# Tuning a minibinder against an actinomycete cupin

The target was a cupin type-2 domain-containing protein from Actinomycetes, possibly just one domain of it. Its site spanned strands carrying W38 and W55, a loop from R20 to E25, another from P41 to R45, and E126.

Target sequence: MVAESSEHVDYVRADAQPPRLWRHEDLAQEYPGQRGRWIIPPDPRGWSGILLAEWELTKAGWEDVHPQDETNYVLDGELHVETGGSTVIARKGDSVQVVAGQIGRYWAPRYARMLTVQGPNPTGIEAPPGTHWDIETDGS

Starting 67-residue minibinder: GMKINWKKVAAMLLENDAREEGATDEEVERAKRKVREFAKGRKMTYADRVELFNLVDELVEEIKAAR

The binder met this site with its N-terminal loop and helices 1 and 3. All structures and binding outcomes here were computed, and none came from an assay. Substitutions always refer to the binder, and each design was built from the best one so far, called the reference.

## 1. G1→S, K3→S, M12→F and A66→K

With these four substitutions in place, predicted binding rose. S1 nestled against target W55 and T116 and hydrogen-bonded to D64, E70 and Q118, while S3 bonded to target Y31. In helix 1, F12 kept methionine's contacts with target W22 and P41, trading W38 and I39 for E25. K66 made no lasting contact. No single change could take the credit, but all were kept in the new reference.

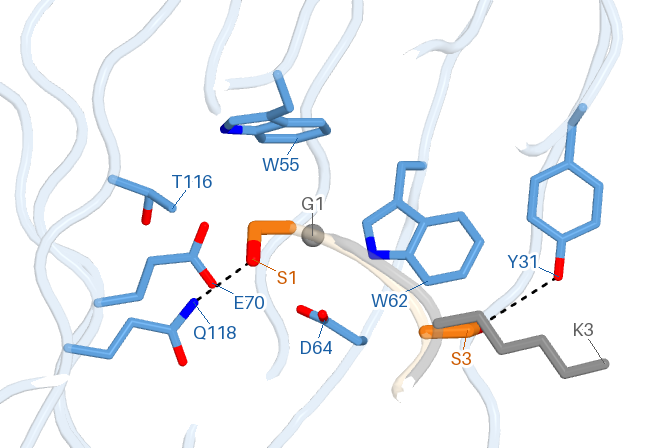
G1→S and K3→S near target Y31, W55, D64 and E70, with old side chains gray, new ones orange and target residues blue. Only one of the repeated predictions is pictured each time, with dashes for its possible hydrogen bonds; the discussion ignores those that don't recur across predictions.

## 2. S1→D and I4→F

The S1→D, I4→F variant was predicted to be neither stronger nor weaker than the reference, which stayed. D1 bonded to target H66 and Q118 but brought negative charge near D64 and E70. F4 extended its packing from target W38 to P42, W47 and L51. Repulsion and added packing may have offset each other.

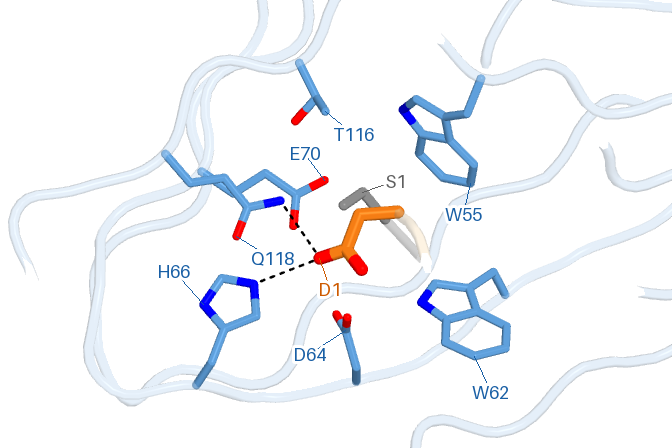
S1→D beside target D64, H66, E70 and Q118.

## 3. F12→R, D17→G, V50→T and N54→P

The call for this set was that predicted binding was sharply down. R12 formed a salt bridge with target E25 but sat near positively charged R37. G17 lost the salt bridge to target R20, and T50 and P54 both let go of target R45. Glycine and proline may also have unsettled their helices.

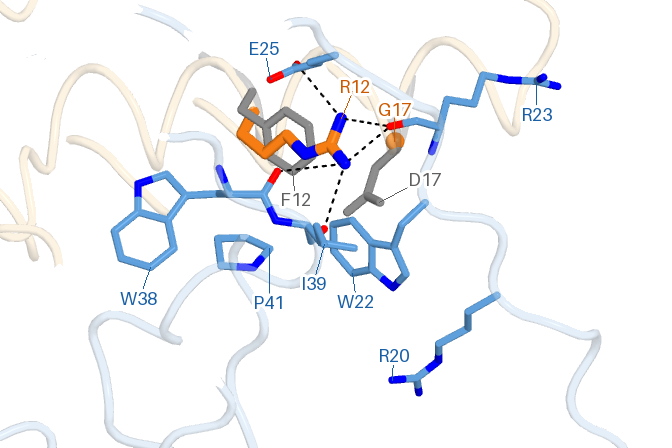
F12→R and D17→G with target R20, W22, E25 and P41.

## 4. S3→R

With S3→R, the binder likely ranked alongside the reference and did not replace it. Arginine gave up the hydrogen bond to target Y31 and only grazed the surface, suggesting that this bond mattered little.

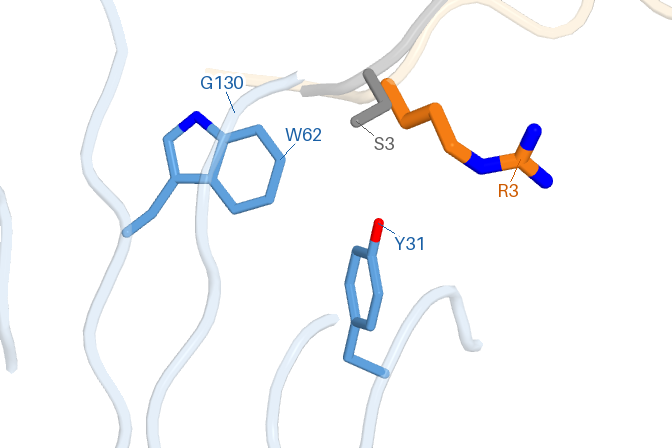
S3→R near target Y31 and W62.

## 5. N16→K

Predicted binding after N16→K deteriorated severely, leaving no reliable model of the complex. In helix 1, N16 had rested on target W22 and hydrogen-bonded to the backbone of L21 and R23. Its short amide can both donate and accept hydrogen bonds, a fit that long, charged lysine probably could not reproduce.

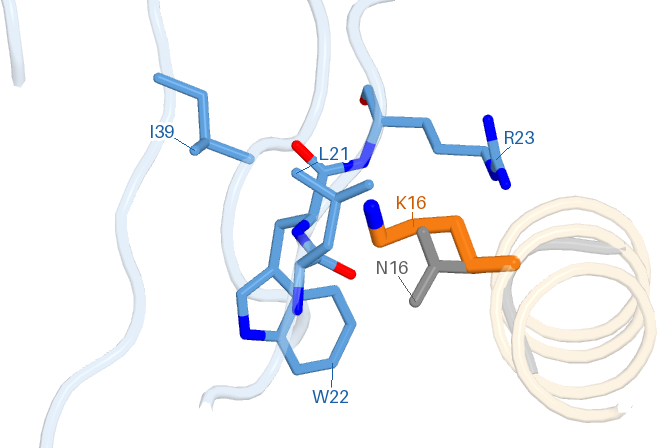
N16→K laid onto the earlier design's pose, with target L21, W22 and R23.

## 6. S1→N, N16→L, R49→Y and F53→M

With these substitutions, predicted binding fell steeply and the binder's position became uncertain. They removed the N16 amide, R49's salt bridge to target E126 and the F53 ring that lay on target D43, P44 and R45. Losing N16 was a plausible cause, though it was not isolated here.

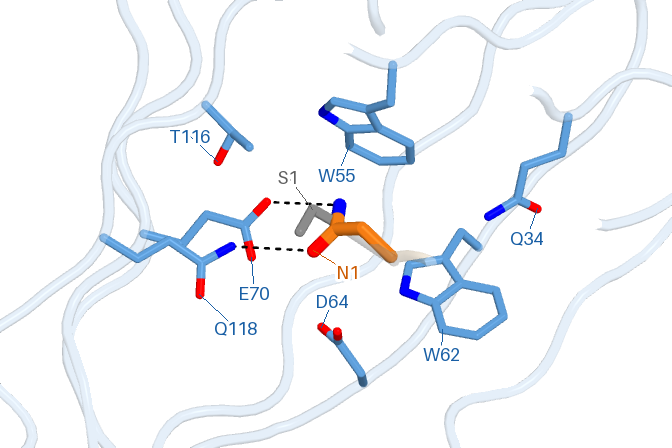
S1→N with target Q34, W55, D64 and E70.

## 7. R49→K

The R49→K variant was the stronger predicted binder and became the reference. Like arginine, this helix 3 lysine leaned on target P44 and formed a salt bridge with E126. The unchanged contacts did not explain the gain.

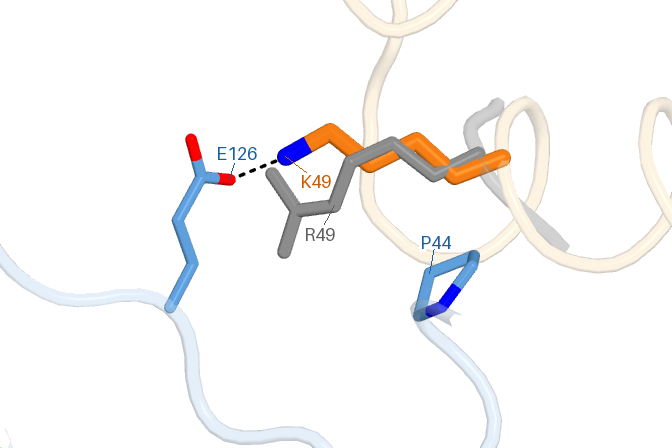
R49→K beside target P44 and E126.

## 8. S1→G and E20→N

For S1→G with E20→N, predicted binding was up, and both were carried forward. G1 shed most of serine's contacts, retaining a backbone bond to target Q34. Binder E20 had simply rested against target R20, whereas N20 hydrogen-bonded to target R23 and the L21 backbone. This second amide on the loop seemed the likelier contributor, although the changes came together.

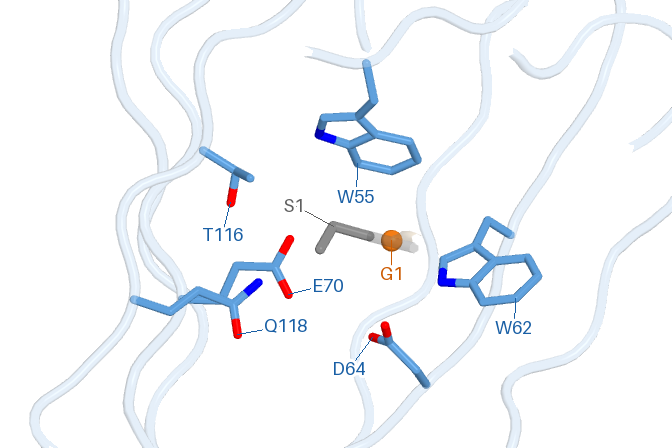
S1→G near target W55, D64, E70 and Q118.

## 9. G1→M, F12→Y, N20→W and V50→D

With this combination, the binder likely ranked far below the reference, and its pose shifted. M1 packed against target W55, W62 and T116, and Y12 hydrogen-bonded to W22. However, W20 abandoned the loop hydrogen bonds for contact with target R13 and Q17, and D50 lost touch with target R45.

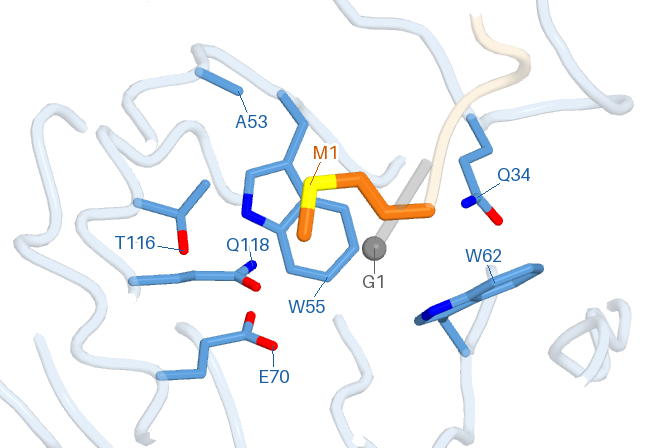
G1→M among target Q34, W55, W62 and T116.

## 10. F12→M

Modelled binding after F12→M remained comparable, so F12 stayed. Methionine still covered target W22 and P41, exchanging E25 for W38 and I39. This largely nonpolar patch apparently accepted either hydrophobic side chain.

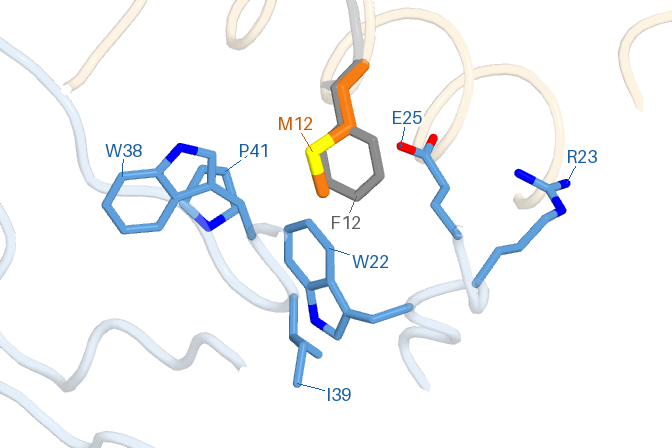
F12→M against target W22, W38, I39 and P41.

## 11. W6→V and N16→Y

With W6→V and N16→Y in place, predicted binding dropped heavily, with no dependable pose. W6 had spread across target P42, D43 and P44 and hydrogen-bonded to E126. Valine has neither that reach nor a side-chain donor, but the loss of N16 might have been enough by itself.

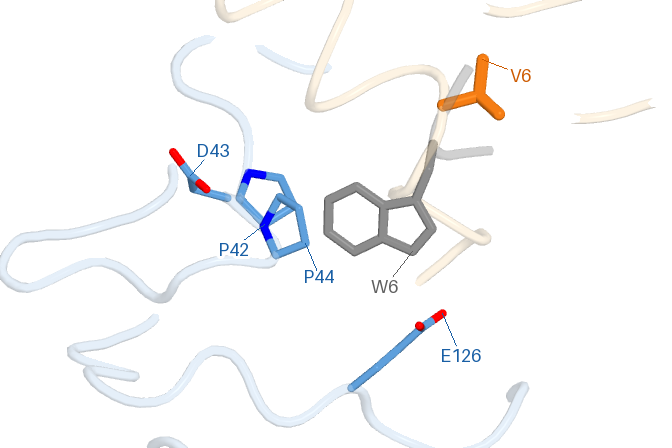
W6→V laid onto the earlier design's pose, with target P42, D43, P44 and E126.

## 12. N20→Y

The N20→Y variant was predicted to be much the weaker binder. Tyrosine bonded to target Q17 and lay against P18 and R20, giving up the bonds to L21 and R23. Binder N16 also lost its bonds to the target backbone, so the bulky ring probably disturbed both amides' hold on the loop.

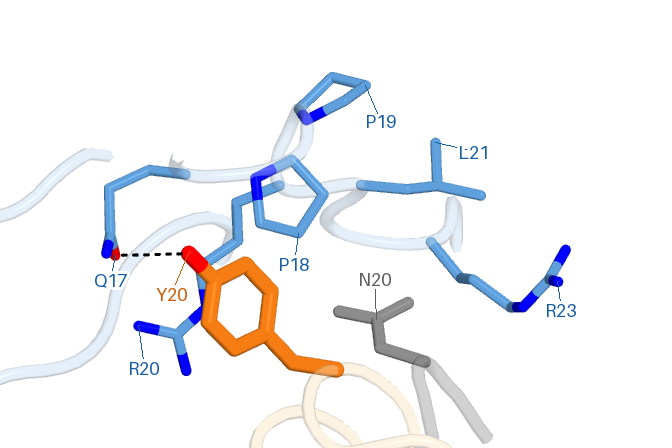
N20→Y beside target Q17, P18, L21 and R23.

## 13. M2→Q, F12→A, N20→L and F53→Y

The prediction for these four substitutions put binding far down, and no convincing pose emerged. M2 had packed along target G36, R37 and W38. Making it polar, shrinking F12, removing the N20 amide and adding a hydroxyl to F53 touched every binding segment, so the cause could not be pinned down.

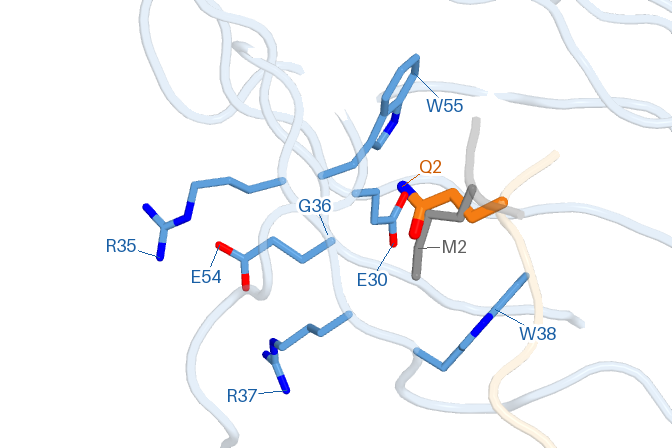
M2→Q near target G36, R37, W38 and W55.

## 14. G1→M and D17→L

With G1→M and D17→L, the binder likely ranked below the reference. M1 added packing on target W38, A53, W55 and T116. L17 could not keep the salt bridge to target R20, and binder N16 lost its bond to the target L21 backbone. Those polar losses may have outweighed the extra packing.

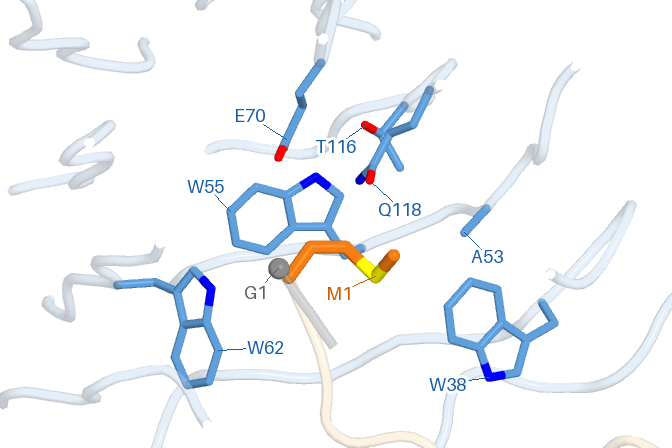
G1→M among target W38, A53, W55 and T116.

## 15. L13→M and N20→Y

Computed binding after L13→M and N20→Y deteriorated greatly. M13 held on to target W22 and also reached P41, but Y20 again settled by target Q17 and P18 without bonding to L21 or R23. Since tyrosine had been so costly alone, this said little about M13.

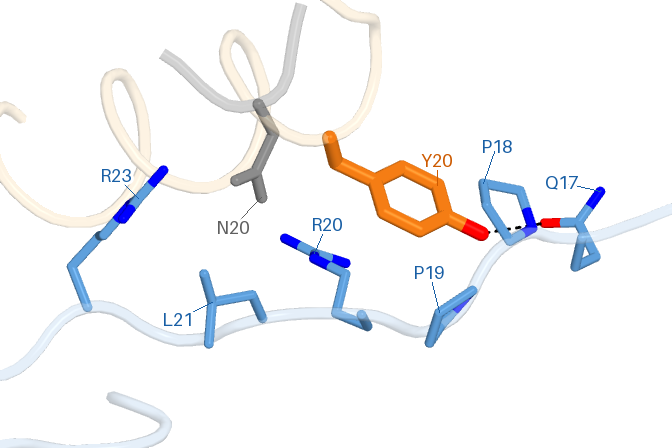
N20→Y with target Q17, P18, R20 and R23.

## 16. M2→A and N20→F

With M2→A and N20→F, predicted binding fell a long way. A2 scarcely reached target W38. F20 lay on target P18 and P19 with no polar group to offer, and binder N16 again lost its bond to the target L21 backbone. Either substitution could have contributed.

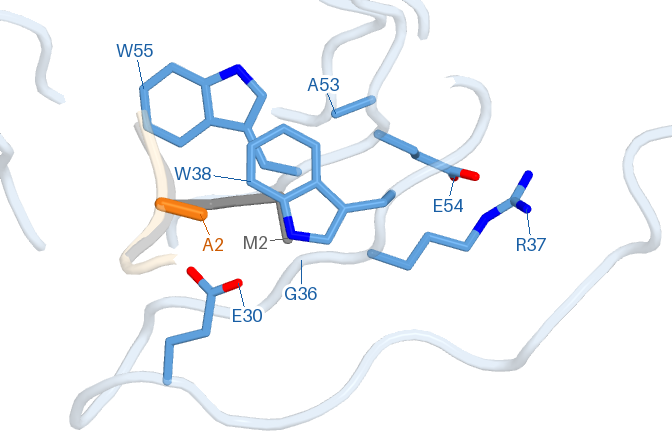
M2→A near target G36, R37 and W38.

## 17. Y46→H

The Y46→H variant was modelled as neither stronger nor weaker, and Y46 was retained. Both rings only brushed target P44, consistent with a peripheral role for this helix 3 position.

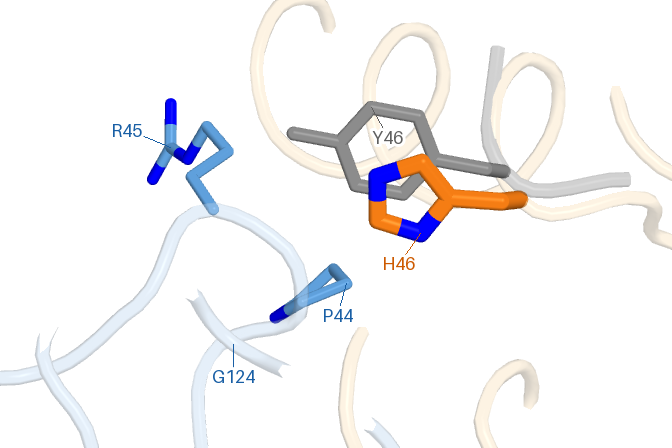
Y46→H near target P44, R45 and G124.

## 18. F12→M and N54→D

For F12→M with N54→D, predicted binding was flat, leaving the reference unchanged. M12 packed on target W22, W38 and P41. D54 turned a hydrogen bond with target R45 into a salt bridge, perhaps adding little because binder D57 already paired with that arginine.

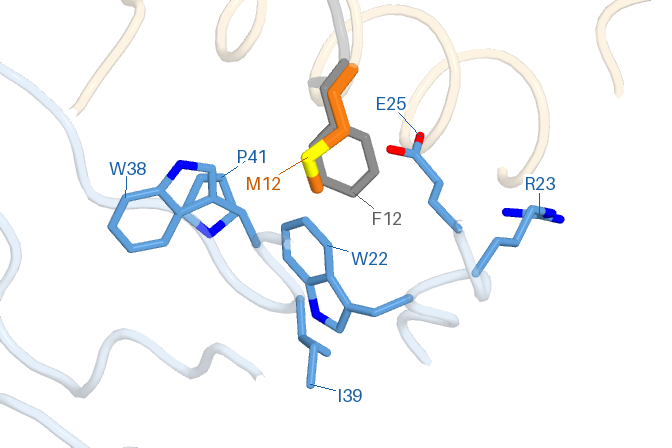
F12→M with target W22, W38 and P41.

## What this target wants from a binder

Design 8 was the best overall, with a confidently modelled interface and far better predicted binding than the start. Its net substitutions were K3→S, M12→F, E20→N, R49→K and A66→K.

Final sequence: GMSINWKKVAAFLLENDARNEGATDEEVERAKRKVREFAKGRKMTYADKVELFNLVDELVEEIKAKR

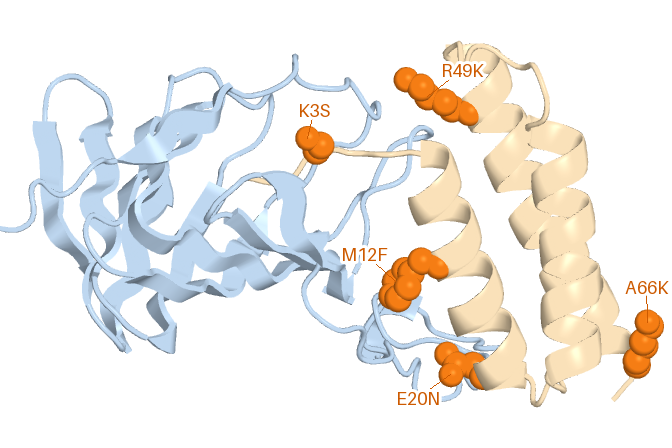
The final complex, with the target pale blue, the binder pale orange and side chains that differ from the start as orange spheres.

Above all, the predictions favored small amides at binder positions 16 and 20, hydrogen-bonding to the target's L21–R23 loop. Every replacement of either asparagine appeared in a design with much weaker predicted binding, although only N16→K and N20→Y were tested alone.

Around that pair, they favored phenylalanine or methionine at 12, over target W22 and P41, and lysine over arginine at 49, facing target E126. The best model also kept binder M2 and I4 on target W38, W6 and F53 on the target's P42–R45 loop, and the acids D17 and D57 against target R20 and R45. Their individual contributions were not isolated. Binder positions 3 and 46 tolerated the single changes tried.

The predictions argued against lysine at 16, bulky hydrophobic groups at 16 or 20, and, more tentatively, giving up the acid at 17. Extra packing at position 1 never compensated for losing those polar contacts.